The target was a methylated-DNA--[protein]-cysteine S-methyltransferase from Acidobacteriota, or possibly one domain of it: MAQIPWNQRVWRLVNRIPEGRVASYGQIARLLGEPRKARHVGYALAATPPGLIIPWQRVVNGQGRISFPEHSEKYRRQRGKLEDEGVEFSESGRINLRLFGWQPEG

The starting binder was an antibody Fv: VH: QVQLLESGAELARPGASVKLSCKASGYFFQAQPIQWVRQRPGQGLEWIGAILPLRGFKRYSQKFKGKATLTADTSSSTASMQLSSLASEDSAVYYCARIMGTDDYWGQGTSVTVSS VL: DIQMTQSPSSLSASLGGKVTITCKANQDIYGELAWYQHKPGKGPRLLIYYASYLASGISSRFSGSGSGRDYSFSISNLEPEDAATYYCLQYDRSPFTFGGGTKLEIK

The site combined a loop from Pro18 to Arg21, a loop around Gly51 and Ile53, a helical face bearing Glu73, Arg77, Lys81 and Asp84, and a patch at Leu99 and Phe100. Binder residues are labelled heavy or light, and all others belong to the target. Numbering is sequential along each chain, not by an antibody scheme.

Every structure and every effect on binding was computed from a modelled interface, not measured. Each step was made on, and compared with, the parent, meaning the best design so far.

The first step combined light Tyr30 to Trp with light Tyr53 to Ser, and the predicted effect on binding was unfavorable. Tryptophan still lay against Glu73 and Arg77 but lacked the hydrogen bond that tyrosine had made to Glu73. The small serine lost the contact with Gly51. Either loss could have been responsible.

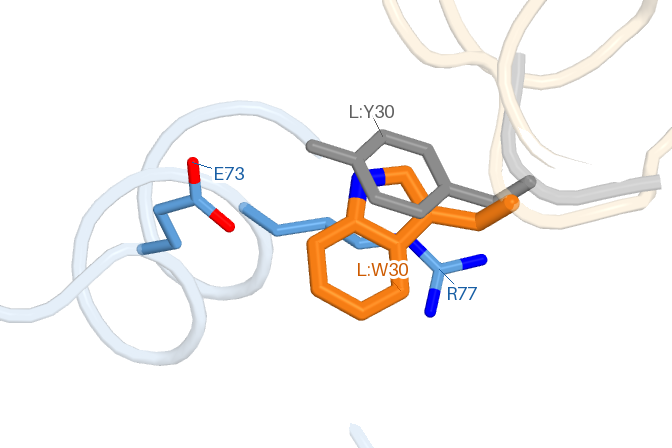
Light Tyr30 to Trp beside Glu73 and Arg77, with the old side chain gray, the new one orange and target residues blue, as in all the close-ups. Each close-up shows one of several predicted models, with close polar atoms joined by dashes; some don't hold up in repeat predictions, and the text doesn't count them.

Heavy Pro33 to Val, in CDR-H1, likely disfavored complex formation. Valine rested on Glu19 as proline had, but the neighbors shifted. Heavy Arg59 traded its salt bridge with Glu19 for one with Asp84 and lost a hydrogen bond to the Asp84 backbone. Heavy Arg55 let go of the Gly86 backbone and approached the similarly charged Arg21. The cost therefore seemed indirect.

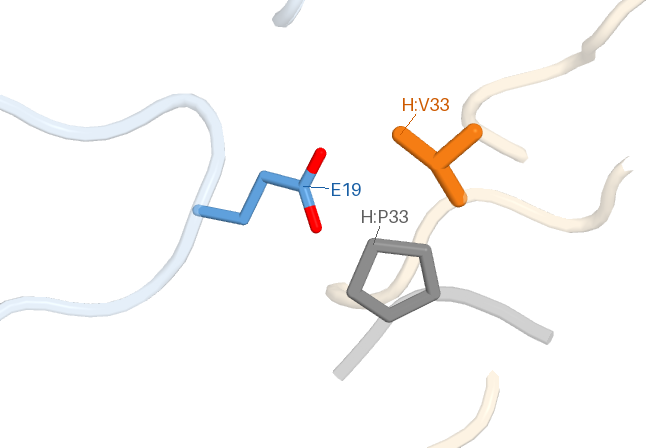
Heavy Pro33 to Val beside Glu19.

For heavy Pro33 to Asn with heavy Arg55 to Tyr, the computed verdict was a severely impaired binder. In the parent, the proline touched Glu19, while the arginine bonded to the Gly86 backbone and lay against Phe100. The variant could not be placed reliably on the target, so its contacts offered no explanation.

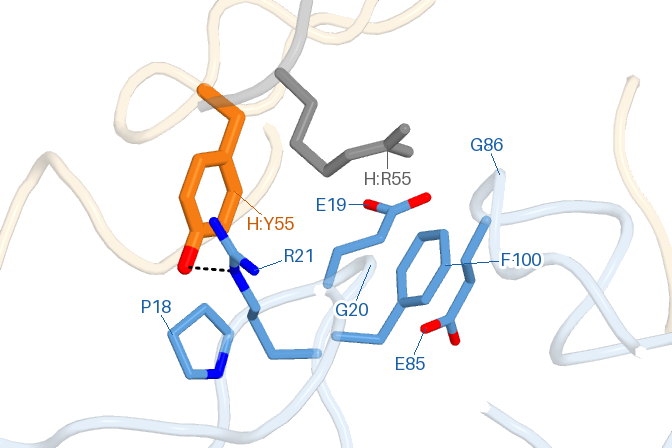
Heavy Arg55 to Tyr among Pro18, Glu19, Arg21, Gly86 and Phe100.

On the next prediction, heavy Thr102 to Tyr would leave binding about the same. Both side chains reached from CDR-H3 to Ile53, and the larger ring found no additional partner. The parent was retained.

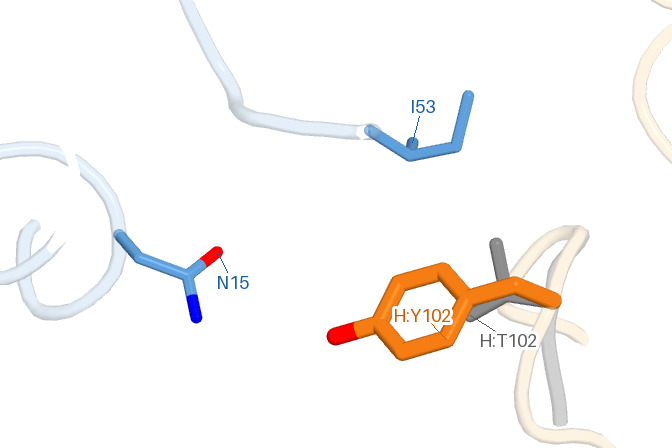
Heavy Thr102 to Tyr near Asn15 and Ile53.

Heavy Pro33 to Trp with light Asp92 to Ser was predicted to be strongly unfavorable. The aspartate had formed salt bridges with Arg77 and Lys81, which neutral serine cannot do, and tryptophan added considerable bulk where proline had met Glu19. Both were plausible causes, but no dependable model of the complex emerged.

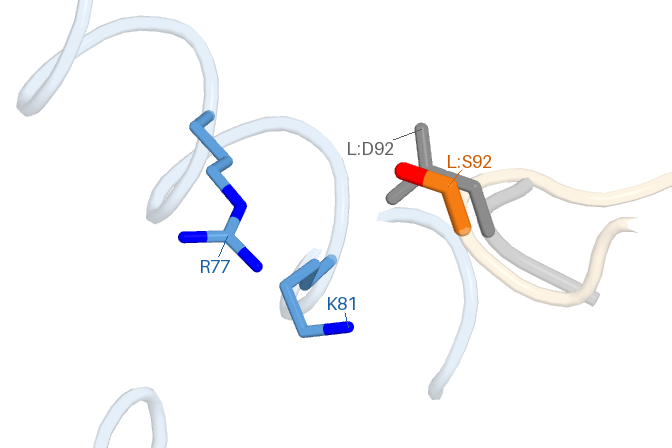
Light Asp92 to Ser beside Arg77 and Lys81.

Light Tyr50 to His with light Arg93 to Ala likely disfavored complex formation by a wide margin. The tyrosine had covered Ile53, and the arginine had lain across Gly80 and Asp84, pairing with the latter's charge. Alanine offers neither that reach nor that charge, although the variant's position was too uncertain to show what happened.

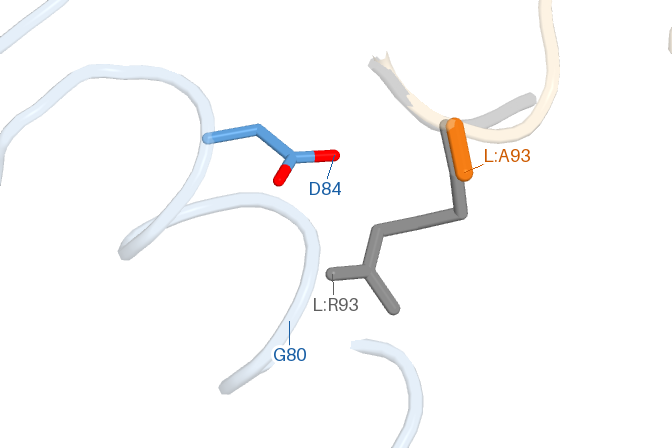
Light Arg93 to Ala near Gly80 and Asp84, with the variant laid onto the parent's pose.

For heavy Leu52 to Ile with heavy Arg59 to Leu, the predicted verdict was a greatly impaired binder. Both CDR-H2 residues had contacted Glu19, the arginine through a salt bridge, and the arginine had also bonded to the Asp84 backbone. Removing a positive charge between two acids may have been costly, but the docking was unreliable and neither substitution was tested alone.

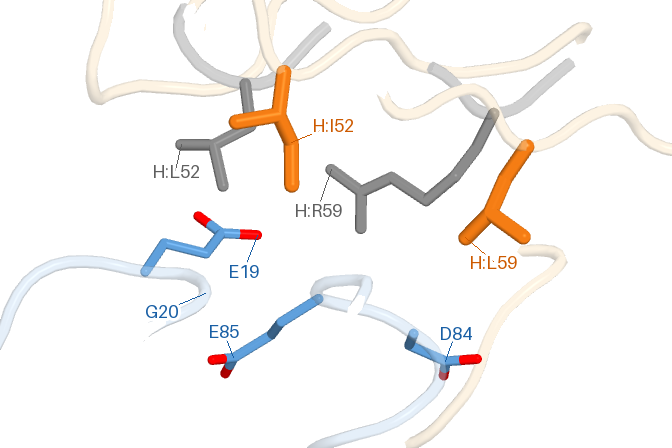
Heavy Leu52 to Ile and heavy Arg59 to Leu near Glu19, Gly20, Asp84 and Glu85.

As modelled, heavy Pro33 to Arg with light Glu32 to Tyr would make binding stronger, and this variant became the parent. The new arginine kept proline's contact with Glu19 and added a salt bridge, while heavy Arg59 gave up its bonds to Glu19 and the Asp84 backbone. The tyrosine only grazed Trp56, Arg77 and Lys81, sacrificing glutamate's salt bridges to the last two. Elsewhere, light Arg93 gained a hydrogen bond to the Gly80 backbone, and light Asp28 no longer sat close to the acidic Glu73. The new charge pair was an appealing explanation, but the credit belonged to the two substitutions together.

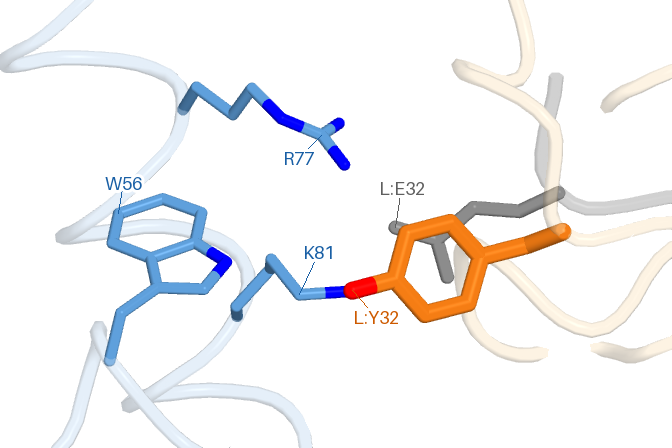
Light Glu32 to Tyr near Trp56, Arg77 and Lys81.

Heavy Ala31 to Asp with light Ser94 to Leu was computed to be favorable, and both were carried forward. Alanine had only brushed Glu19, whereas aspartate settled against Pro18. Leucine preserved serine's contact with Asp84, including a hydrogen bond made through the binder's backbone. Heavy Arg55 also gained a bond to the Leu99 backbone, suggesting a closer fit overall.

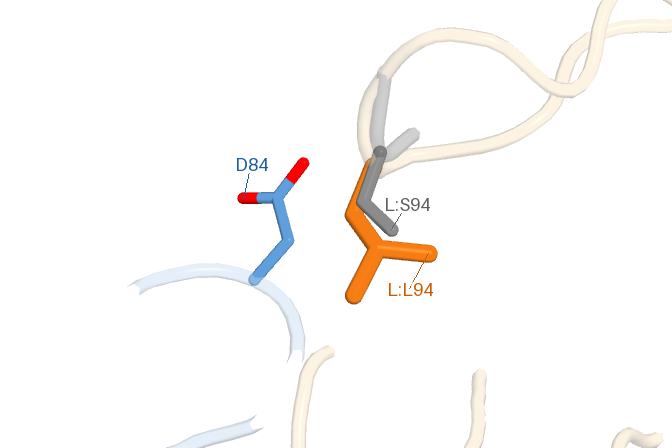
Light Ser94 to Leu beside Asp84.

Heavy Arg55 to Met with light Leu94 to Asn likely disfavored complex formation. The arginine had bonded to the backbones of Gly20 and Leu99 and leaned on Phe100. Methionine, with no side-chain hydrogen bond donor, merely skimmed Arg16, and asparagine had no lasting hold on Asp84. Heavy Asp31, Leu52 and Leu54 also lost contacts along the Pro18 loop, so the heavy chain appeared to have loosened.

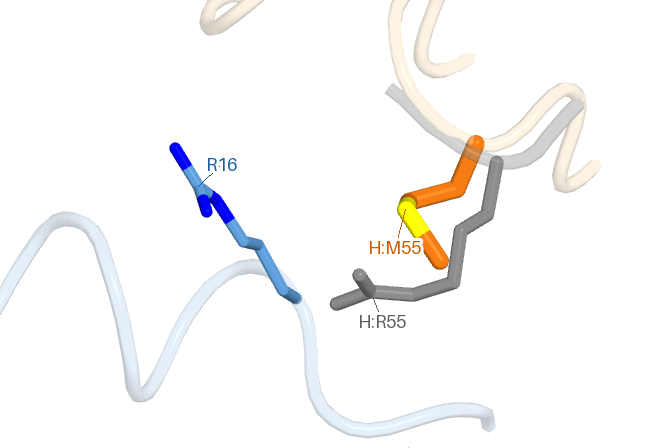
Heavy Arg55 to Met near Arg16, with the parent laid onto the variant's pose.

For heavy Arg59 to His with light Tyr50 to Glu, the modelled verdict was an impaired binder. In this parent the arginine formed a salt bridge with Asp84, while the shorter, mostly neutral histidine made no consistent contact. Glutamate still touched Ile53, now joined by light Tyr32, but placed a charge against a hydrophobic side chain. Light Tyr30 also lost its hydrogen bond to Glu73.

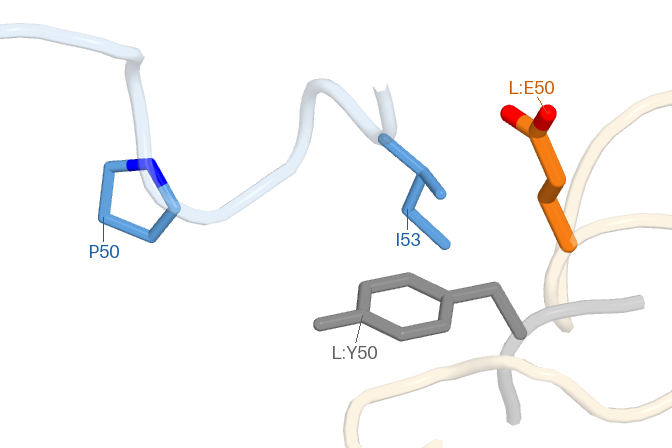
Light Tyr50 to Glu near Pro50 and Ile53.

Heavy Arg33 to His with heavy Phe57 to Leu would, by prediction, make binding much weaker. The pair removed the arginine that bridged to Glu19 and the flat ring that covered Asp84, Glu85 and Gly86. Losing both anchors may have been too much, though no trustworthy arrangement of the complex was found to support this.

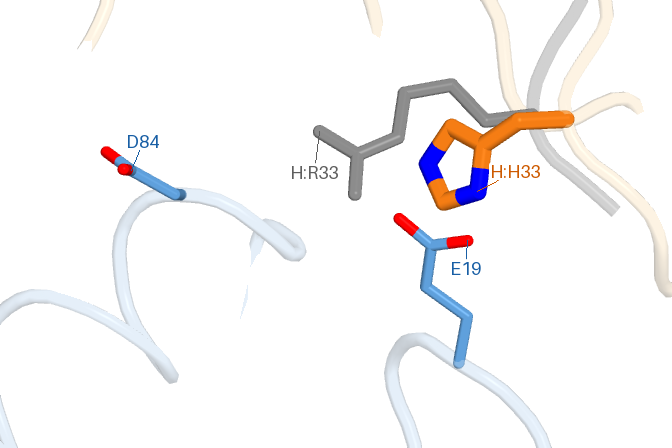
Heavy Arg33 to His near Glu19 and Asp84, with the variant laid onto the parent's pose.

Light Tyr53 to Asn, in CDR-L2, was predicted to be favorable and entered the parent. In the preceding design, the tyrosine bonded to the Gly51 backbone and pressed on Gly51 and Ile53. Asparagine kept just the hydrogen bond, which serine had not supplied in the first step. Light Tyr32 now reached Ile53 and bonded to Trp56, and light Tyr50 met Leu52, although heavy Arg55 lost its bond to Leu99. A smaller side chain that still reached Gly51 may have let the neighboring rings settle closer.

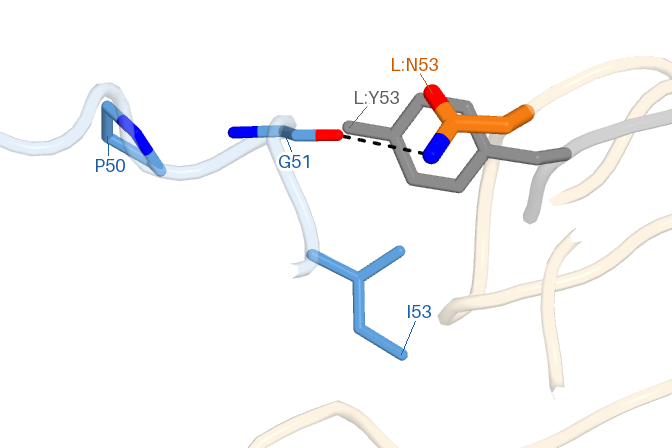
Light Tyr53 to Asn near Pro50, Gly51 and Ile53.

Light Arg93 to Thr with light Leu94 to Asp likely disfavored complex formation. Threonine hardly reached Asp84, forfeiting arginine's salt bridge there and its hydrogen bond to Gly80. Aspartate kept the backbone bond to Asp84 but set one negative charge beside another. Heavy Arg33 also lost a bond to the Asp84 backbone. Both substitutions made CDR-L3 more negative opposite an acid, a probable source of the penalty.

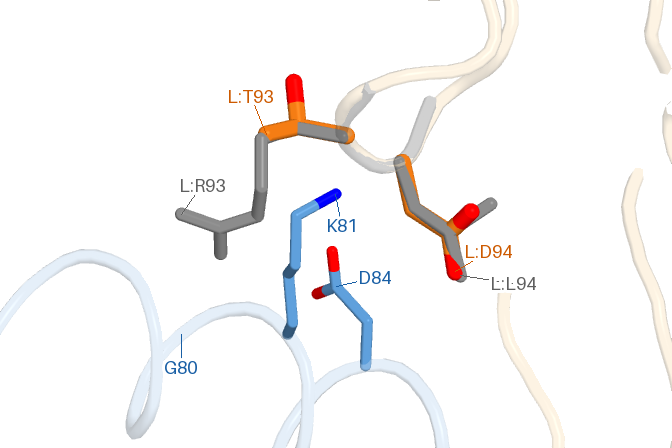
Light Arg93 to Thr and light Leu94 to Asp near Gly80, Lys81 and Asp84.

For heavy Thr102 to Glu, the computed verdict was an impaired binder. Threonine by now touched Ile53 only lightly, and glutamate found no stable partner. Contacts from light Tyr91 to Ile53, light Tyr32 to Trp56 and heavy Leu54 to Arg21 disappeared too. Since tyrosine had been tolerated here, charge near the hydrophobic Ile53 seemed a likelier problem than size.

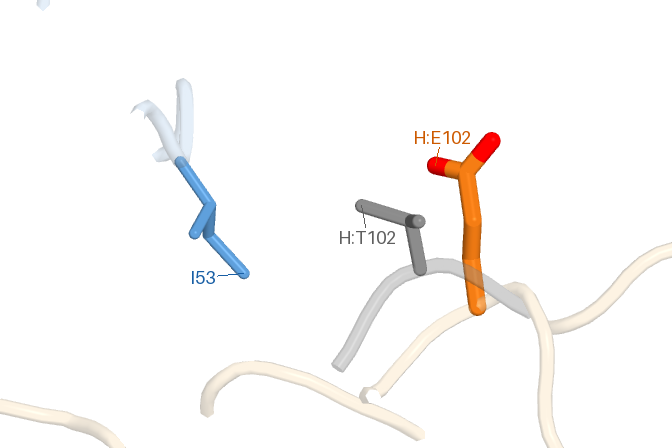
Heavy Thr102 to Glu near Ile53.

On this step's prediction, heavy Gln32 to His with light Asp92 to Glu would make binding stronger, and both were kept. Histidine, like glutamine, was only marginally in contact with Glu19. Glutamate retained the salt bridges to Arg77 and Lys81 and the backbone bond to Lys81. Heavy Arg55 regained its bond to Leu99, while hydrogen bonds from light Tyr32 to Trp56 and light Arg93 to Gly80 were lost. These exchanges did not clearly explain the gain.

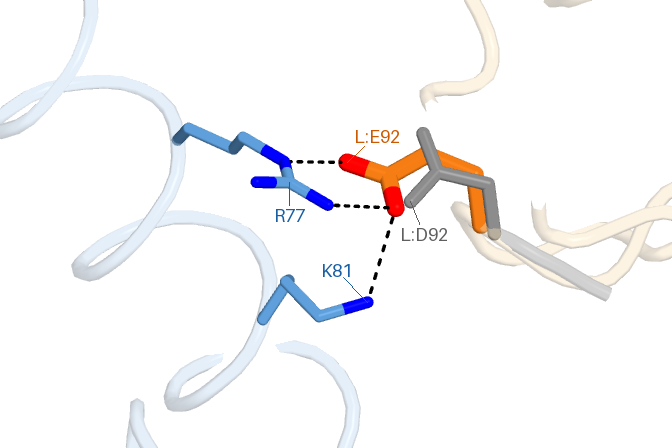
Light Asp92 to Glu beside Arg77 and Lys81.

Heavy Leu54 to Phe had essentially no predicted effect, so the parent stayed. The ring added Gly20 to leucine's contact with Arg21, and heavy Asp31 gained a salt bridge to Arg21. Heavy Arg55 moved away from Arg21 but lost its bond to Leu99, so gains and losses may have cancelled.

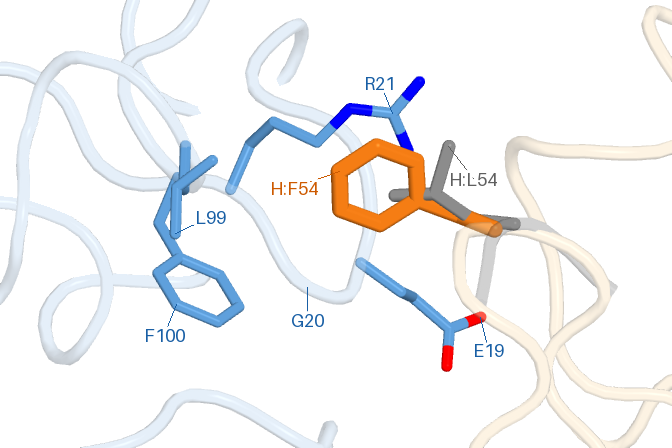
Heavy Leu54 to Phe among Glu19, Gly20, Arg21, Leu99 and Phe100.

The best design carried heavy Asp31, His32 and Arg33 with light Tyr32, Asn53, Glu92 and Leu94. Its interface was modelled with confidence, and its predicted binding was far better than that of the starting Fv.

Its sequence was: VH: QVQLLESGAELARPGASVKLSCKASGYFFQDHRIQWVRQRPGQGLEWIGAILPLRGFKRYSQKFKGKATLTADTSSSTASMQLSSLASEDSAVYYCARIMGTDDYWGQGTSVTVSS VL: DIQMTQSPSSLSASLGGKVTITCKANQDIYGYLAWYQHKPGKGPRLLIYYASNLASGISSRFSGSGSGRDYSFSISNLEPEDAATYYCLQYERLPFTFGGGTKLEIK

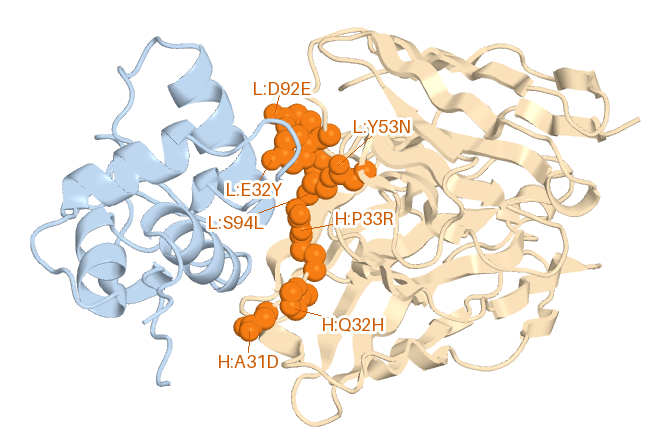
The final complex, with the target pale blue, the binder pale orange and side chains that differ from the start shown as orange spheres.

Overall, the predictions favored matching the target's charges patch by patch: arginine at heavy 33 for Glu19, arginines at heavy 59 and light 93 for Asp84, and an acid at light 92 for Arg77 and Lys81. Exposed target backbone suited hydrogen bond donors, with heavy Arg55 reaching Gly20 and Leu99, and the compact light Asn53 reaching Gly51. The best model also used light tyrosines 32, 49, 50 and 91 around Ile53, light Tyr30 to bond with Glu73, heavy Phe57 over Asp84 to Gly86, and light Leu94 against Asp84. Larger rings at heavy 54 and 102 were tolerated without benefit.

The predictions argued against valine at heavy 33, acids beside Ile53 or Asp84, and removal of the interface arginines. Apart from the valine and the glutamate at heavy 102, those warnings came from paired substitutions, so each position's share remained uncertain.